Nanobody mutants modelled against the bacterial ribosomal protein bL9

The target is the bacterial large ribosomal subunit protein bL9: MKVVLLENVKKLGKVGDVVNVSDGYAANFLFPRKLAQVATPDILKRVEQIKVNKAKSEKEEMNKLTELSRSIKDEKIVISAKAKGEKLFGSIDAGAIAKEIKNQLGIEIGRENIKLESPIKEIGEKKINIEFLKNIKTNIIVEVREEK
The starting nanobody, numbered sequentially from its first residue: QVQLVESGGGPVEAGGSLRLSCAASGRISSKNIFAWFRQAPGKEREFLSVLHWAVGYASIADSVKGRFTMSRDPAKITVYLQMNGLKPEDTAVYYCAARAPGAGRRTGRPDSYADWGQGTQVTVSS

Folding the sequences together gives this model.
């Protein structure tokens, strides 16, 4: 019989997979343990539609990120920090940059997407690499100004 | 300069939905940023969402995330605010705003925006 897996089952498949199994294996092992359910025609149709919708949604999100990365390239943000001469009293890390990207450009981004080898400790401009995904990369300009 | 006209406000029952429109005209650049704000009686203007015109990328303030979405129609030169699951505390005048990009300006600050609509009233009854 055809069953839909409710959990990952070793040597059978992953959650959401439709597999053929013996009736005895389903009735005596899979169903009592809630590891699978009968793959009725309605369930098979719903599972296929969910997979199609998920794939479409993921592709749309990737396209939006690609367009966004191109549109923000070389955009400038300004961060004010306390300094003596050219040196900051503190430093500016990836978290601070991500926060200011949200505040100034309106773009939701995590600190893990900011590729910063070391915190910024000086006044001036620095080109900062951003990786939304492995193949979706861009950069912005961070201008650090002395806080008055 | 961008001229902005809001519409789609009005009375609505709690749990209901509204879609606000903001028709834009004038000198619109692909680099323009559009935003929605609201102002409840006796309160300051509250940032709700921002949209990058060229690509349609939008972000939503945490206070309304999951209930509100922002979008655009480039053919009609219009931005939208879709509001679902409305609550009495959503009662406010809703404003559309626009600005050019600029270093140091903050998307959540009303004083970062040069162009404003007249506002449209949303009233949510319990």
């Amino acid at each position: 019989m055809k069953v839909v897996l409710l959990e990952n089952v070793k040597k059978l498949g992953k959650v959401g997979d439709v597999v053929n199994v013996s009736d005895g294996y389903a009735a005596n092992f899979l169903f009592p343990r809630k590891l699978a359910q009968v793959a009725t025609p309605d369930i098979l149709k719903r599972v296929e539609q969910i997979k199609v919708n998920k794939a479409k949604s993921e592709k749309e999100e990737m396209n939006k990120l690609t367009e966004l990365s191109r549109s923000i390239k070389d955009e400038k943000i300004v961060i004010s920090a306390k300094a003596k001469g050219e040196k900051l009293f503190g430093s500016i890390d990836a978290g601070a940059i991500a926060k200011e990207i949200k505040n100034q450009l309106g773009i939701e981004i995590g600190r893990e997407n900011i590729k910063l080898e070391s915190p910024i400790k000086e006044i001036g401009e620095k080109k900062i690499n951003i990786e939304f995904l492995k193949n979706i990369k861009t950069n912005i300009i961070v201008e650090v100004r002395e806080e008055k | 300069q961008v001229q902005l006209v809001e519409s789609g406000g009005g009375p609505v029952e709690a749990g209901g939905s509204l879609r606000l429109s903001c028709a834009a005209s004038g000198r619109i650049s692909s680099k323009n940023i559009f935003a929605w704000f609201r102002q409840a009686p006796g309160k300051e203007r509250e940032f709700l969402s921002v949209l990058h015109w060229a690509v349609g990328y939008a972000s939503i303030a945490d206070s309304v995330k999951g209930r509100f979405t922002m979008s655009r129609d480039p053919a009609k030169i219009t931005v939208y605010l879709q509001m679902n699951g409305l609550k009495p505390e959503d009662t406010a005048v809703y404003y559309c705003a626009a600005r050019a990009p600029g270093a140091g300006r903050r998307t959540g600050r009303p004083d970062s925006y040069a162009d404003w609509g007249q506002g449209t009233q949303v009233t949510v009854s319990s």
The structures were predicted, and the binding outcomes below were derived from interface scores on those structures; nothing was measured.

The first mutant carried a single swap in CDR2, S59N, and is predicted to be neutral for binding. In the starting design, the side chain of Ser59 hydrogen-bonded to the backbone of the target's Gly106 and rested against Glu108. Asn59 kept that hydrogen bond but leaned on the target's Lys102 instead of Glu108. Elsewhere, Val50, Val55 and Tyr57 each lost a contact. Asn is, like Ser, small, polar and uncharged, which may be why it was tolerated. The starting design remained the current lead.

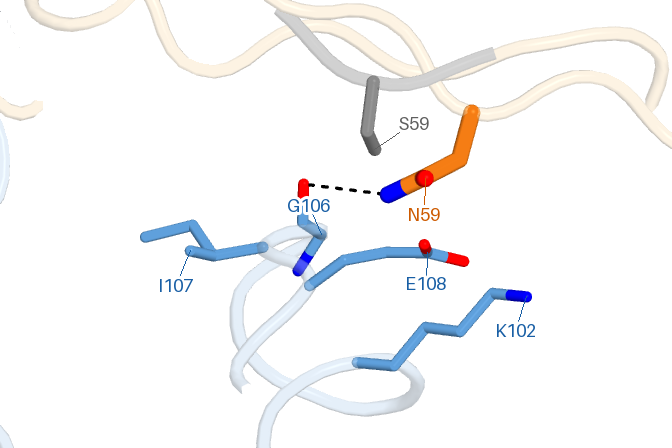
Close-up of S59N, with the old side chain in gray, the new one in orange and the target's Lys102, Gly106, Ile107 and Glu108 in blue. Only one of the repeated predictions is pictured each time, with dashes for its possible hydrogen bonds; the text follows the consensus of the predictions, so the two can differ.

The next mutant combined V55L in CDR2 with P101D + A103V in CDR3, and it is predicted to impair binding. In the current lead, Val55 sat against the target's Glu67, Pro101 only grazed Glu75, and Ala103 lay on Lys76. The model found no reliable placement for the mutant, so its new contacts cannot be read. Asp101 would bring a negative charge towards the acidic Glu75, a plausible source of repulsion, but the three swaps were never separated. None was kept.

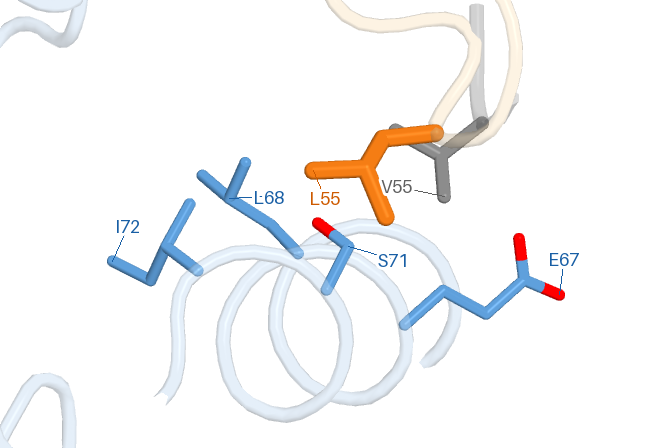
Close-up of V55L, laid onto the earlier design's pose, with the target's Glu67, Leu68, Ser71 and Ile72.

T107P, a lone swap in CDR3, is expected to hurt binding. Thr107 was well anchored: it shared a backbone-to-backbone hydrogen bond with the target's Asn103, its side chain also hydrogen-bonded to the Asn103 backbone, and it touched Gln104 and Leu105. No dependable pose emerged for Pro107. Proline has neither Thr's hydroxyl nor its full capacity for backbone hydrogen bonding, so some of this anchoring was probably lost. The current lead was unchanged.

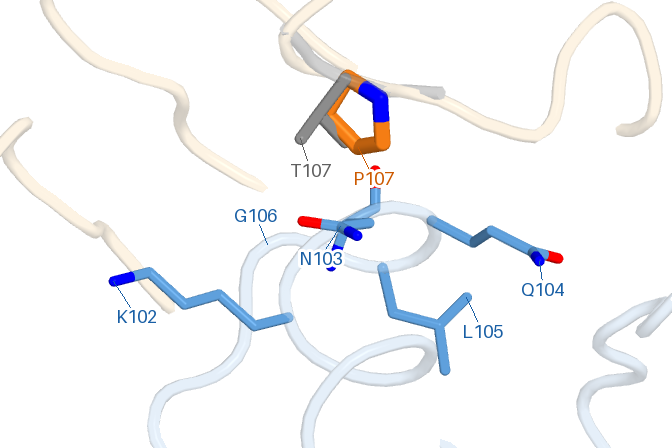
Close-up of T107P, laid onto the earlier design's pose, with the target's Lys102, Asn103, Gln104, Leu105 and Gly106.

Two positions earlier in CDR3, R105P was tried alone, and this mutant too is predicted to bind more weakly. Arg105 had made only slight contact with the target's Asn103 and Gln104, and the mutant's pose was too uncertain to show what replaced it. So little contact does not account for the loss; proline's rigidity may have disturbed the loop. Arg105 stayed.

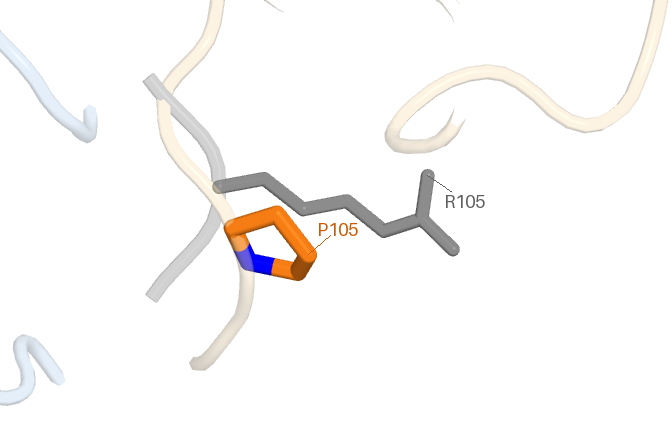
Close-up of R105P, with no target residue close enough to be drawn.

S59N returned in a mutant that also carried R105K + T107Q, and the modelled interface was essentially unchanged in strength. Asn59 now made only light contact with the target's Lys102 and Glu108, while Lys105 touched Asn103 and Gln104 as lightly as Arg105 had. Gln107 gave up Thr107's hydrogen bonds to Asn103 and lay against Lys102. In partial exchange, the binder's Arg99 gained a hydrogen bond to the Asn103 backbone, which may have offset some of the loss. Ala103 moved from Lys76 to Val78, and Val55 lost Glu67. The current lead was kept.

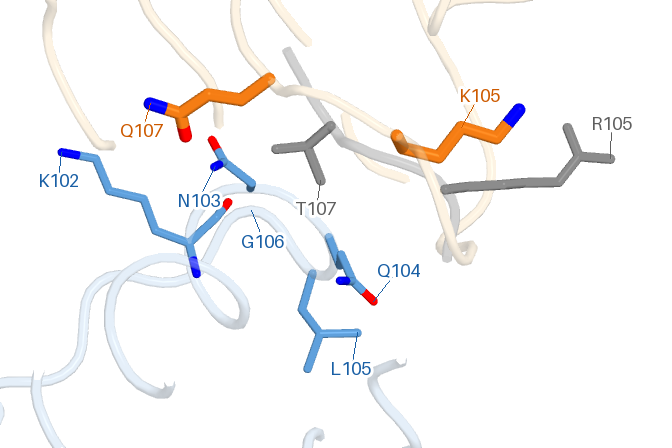
Close-up of T107Q + R105K, with the target's Lys102, Asn103, Gln104, Leu105 and Gly106.

G104S put a small hydroxyl side chain near the tip of CDR3, and it is predicted to be deleterious. Gly104 had lightly touched the target's Val78 and Gln104. The mutant gave no trustworthy pose, and those faint earlier contacts do not explain the result. Gly104 was retained.

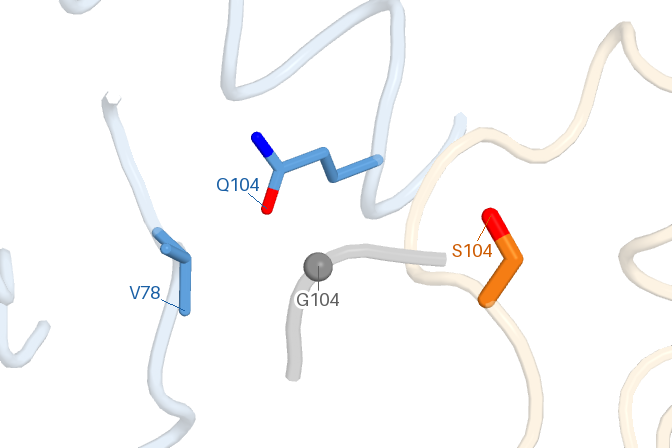
Close-up of G104S, laid onto the earlier design's pose, with the target's Val78 and Gln104.

Position 107 was then changed again, this time by T107V alone, and the swap is predicted to improve binding. Val107 kept the backbone-to-backbone hydrogen bond with the target's Asn103 but lost the one made by Thr107's side chain. It rested on Leu105 and Gly106. A hydrophobic side chain beside Leu105 probably repaid the lost hydrogen bond. T107V was carried forward, making this mutant the current lead.

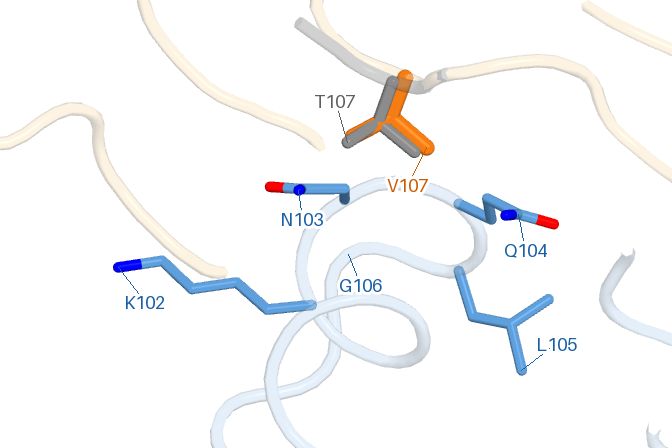
Close-up of T107V, with the target's Lys102, Asn103, Gln104, Leu105 and Gly106.

The following mutant joined I33V in CDR1 to G104E + R105Q in CDR3 and is predicted to be neutral. Position 33 had no steady contact with the target before or after. Glu104 gained a salt bridge with the target's Arg145 and sat against Val78, while Gln105 kept only a light touch on Gln104. Arg106 shifted from Asn103 to Gln104, Val55 lost Leu68, and Ala103 lost Lys76. The new pairing of opposite charges may have been cancelled by these losses. None of the swaps was adopted.

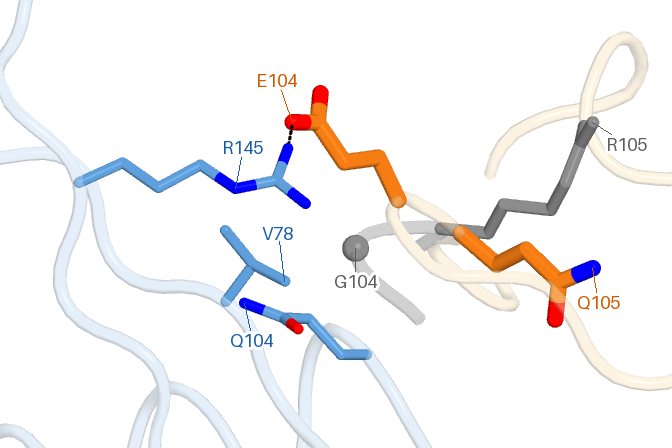
Close-up of G104E + R105Q, with the target's Val78, Gln104 and Arg145.

R106G, also in CDR3, is predicted to weaken binding. Arg106 had formed a salt bridge with the target's Glu100 and lain against Asn103. Gly106 of the binder merely brushed Asn103 and Gln104, and Ala103 lost its contact with Lys76. With no charged side chain, glycine cannot answer Glu100, which is the likeliest reason for the drop. Arg106 stayed in the current lead.

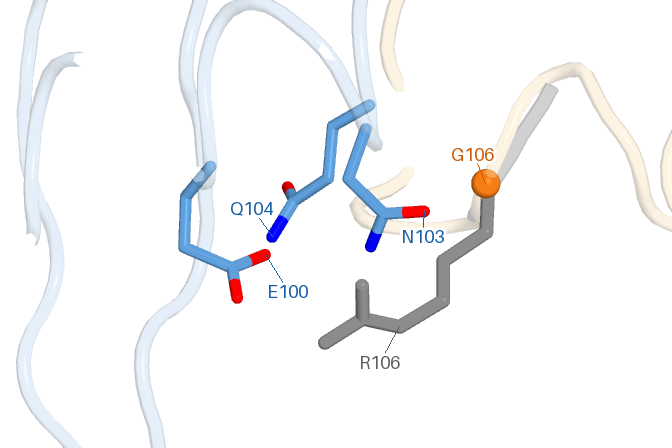
Close-up of R106G, with the target's Glu100, Asn103 and Gln104.

At the start of CDR3, R99N is expected neither to help nor to hurt. Arg99 had made only faint contact with the target's Gln104 in the current lead, and Asn99 made no steady contact at all. There was probably little interaction to lose. The swap was not carried forward.

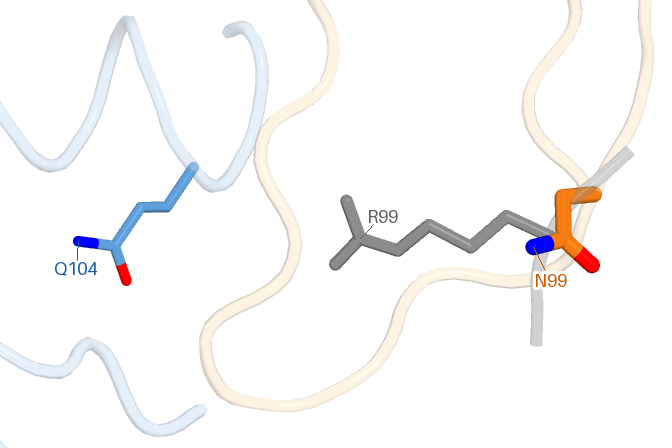
Close-up of R99N, with the target's Gln104.

The next mutant spanned all three loops with I33L + V50S + G108P, and its modelled interface deteriorated badly. Leu33 gained light contact with the target's Leu105 and Gly106, but Ser50 lost Val50's contact with Gly106, and Pro108 lost Gly108's slight touch on Asn103. Three hydrogen bonds from unaltered CDR2 residues also vanished: His52 to the backbone of Leu105, Tyr57 to that of Glu108, and Ser59 to that of Gly106. Their loss fits a large predicted penalty, though it cannot be assigned to any one swap. The current lead stood.

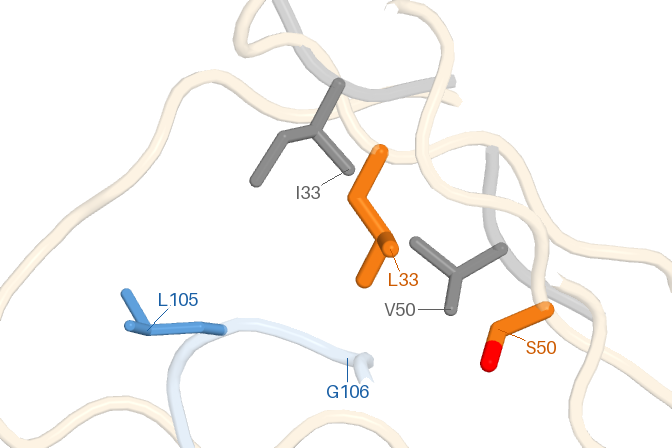
Close-up of I33L + V50S, with the target's Leu105 and Gly106.

G104N, tested alone, is predicted to impair binding. Asn104 made firmer contact with the target's Val78 than Gly104 had, yet this brought no predicted benefit. A polar amide against a hydrophobic valine may be a poor match. Gly104 was kept.

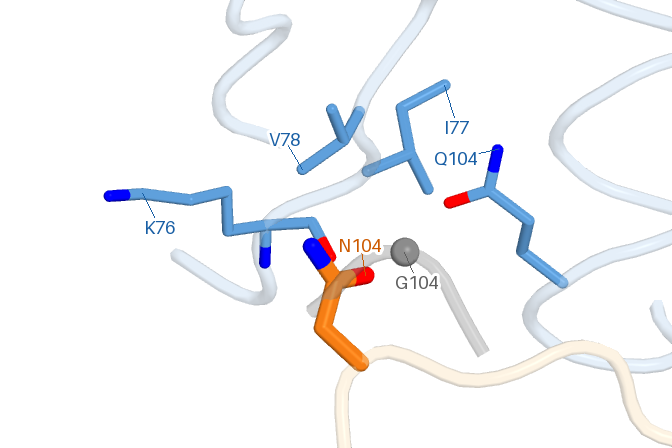
Close-up of G104N, with the target's Lys76, Ile77, Val78 and Gln104.

P101L, another single swap in CDR3, is predicted to bind much more tightly. Pro101 had no steady contact in the current lead, whereas Leu101 lay against the target's Leu105. His52 also gained contact with Leu68, and the backbone of the binder's Gly104 gained a hydrogen bond to Gln104. The pairing of two hydrophobic leucines is a likely contributor. P101L was carried forward beside T107V in the new current lead.

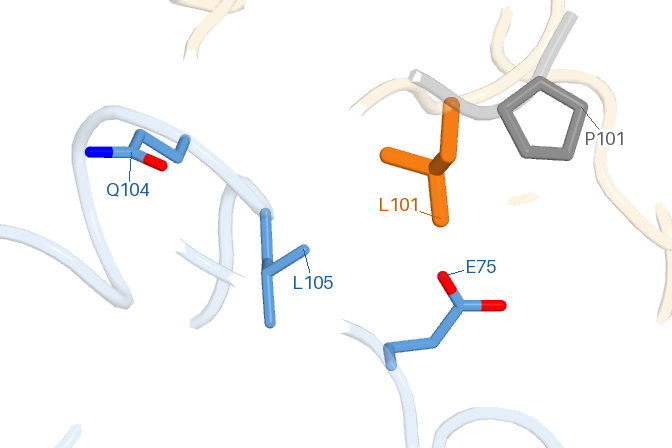
Close-up of P101L, with the target's Glu75, Gln104 and Leu105.

Y57F + L101I + R106K came next, and the mutant is predicted to bind far more weakly. Phe57 still lay on the target's Leu65 and Leu68 and reached Lys64, but it lost Ile107 and the hydrogen bond to the Glu108 backbone. Ile101 stayed on Leu105. Lys106 kept Asn103 but not the salt bridge with Glu100. His52 lost its hydrogen bond to Leu105, Ser59 exchanged its bond to Gly106 for one to Glu108, and Val107 gained contact with Asn103. Phe lacks Tyr's hydroxyl, which may explain one lost bond, but the overall drop cannot be divided among the swaps. All three were dropped.

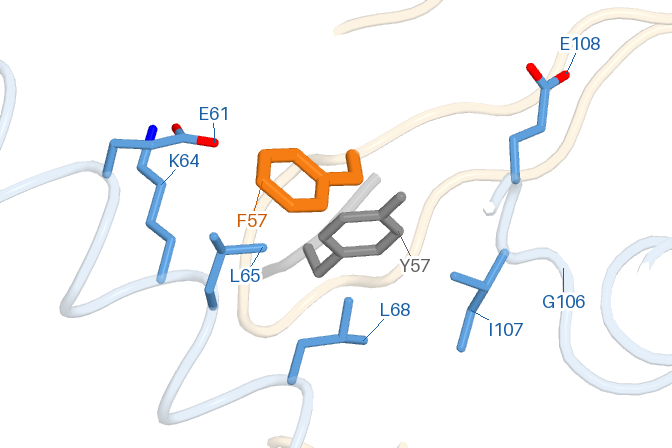
Close-up of Y57F, with the target's Glu61, Lys64, Leu65, Leu68, Gly106, Ile107 and Glu108.

N32H in CDR1, V55S in CDR2 and S112N in CDR3 were combined in one mutant, which is predicted to improve binding. Positions 32 and 112 had no steady target contact before or after. Ser55 kept Val55's contacts with Glu67 and Leu68 and added Lys64; a small polar side chain may sit comfortably beside those charged residues. The unaltered Lys31 gained a hydrogen bond to the backbone of Ser71, and Leu101 gained contact with Glu75. Which swap mattered is unresolved, so all three were carried forward together.

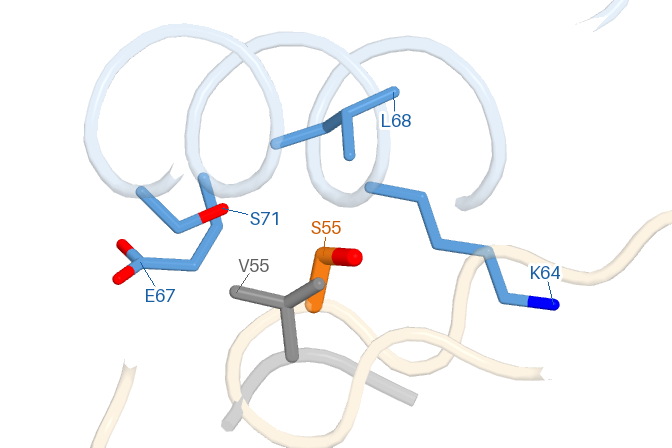
Close-up of V55S, with the target's Lys64, Glu67, Leu68 and Ser71.

This last mutant is the best design overall, predicted to bind far more tightly than the starting nanobody. It carries N32H + V55S + P101L + T107V + S112N.

Final nanobody: QVQLVESGGGPVEAGGSLRLSCAASGRISSKHIFAWFRQAPGKEREFLSVLHWASGYASIADSVKGRFTMSRDPAKITVYLQMNGLKPEDTAVYYCAARALGAGRRVGRPDNYADWGQGTQVTVSS

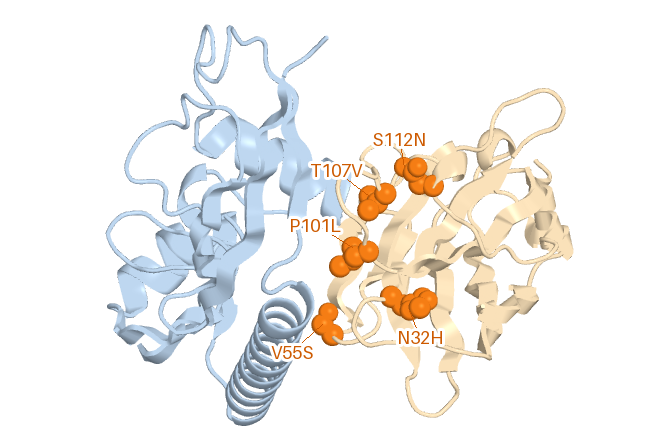
The whole final complex, with the target in pale blue, the binder in pale orange and the side chains that differ from the start as orange spheres.

Taken together, the predictions favor a binder that sets hydrophobic CDR3 side chains against the target's Leu105. Leu at 101 and Val at 107 are the best-supported choices, since each was tested alone; position 107 should also keep its backbone hydrogen bond with Asn103. Position 106 favors Arg, facing Glu100: Gly was worse alone, and Lys appeared only in a much weaker combination.

In CDR2, the predictions favor keeping Tyr57, which covers Leu65, Leu68 and Ile107 and hydrogen-bonds to the Glu108 backbone, along with Val50 on Gly106, although both were altered only in combinations. His52 and Ser59 add hydrogen bonds to the backbones of Leu105 and Gly106, with Asn tolerated at 59. A small polar Ser at 55 looks promising beside Lys64 and Glu67, but its own effect is unproven. Lys31 and Lys65, never altered, supply positive charge opposite Glu75 and Glu108.

The predictions advise against proline at 105 or 107, and against Ser or Asn at 104, where Gly remains the safest choice; Glu was neutral there, in a combination. An acidic residue at 101, near Glu75, also looks unwise, though that rests on a combined mutant. Position 99 appears free to vary.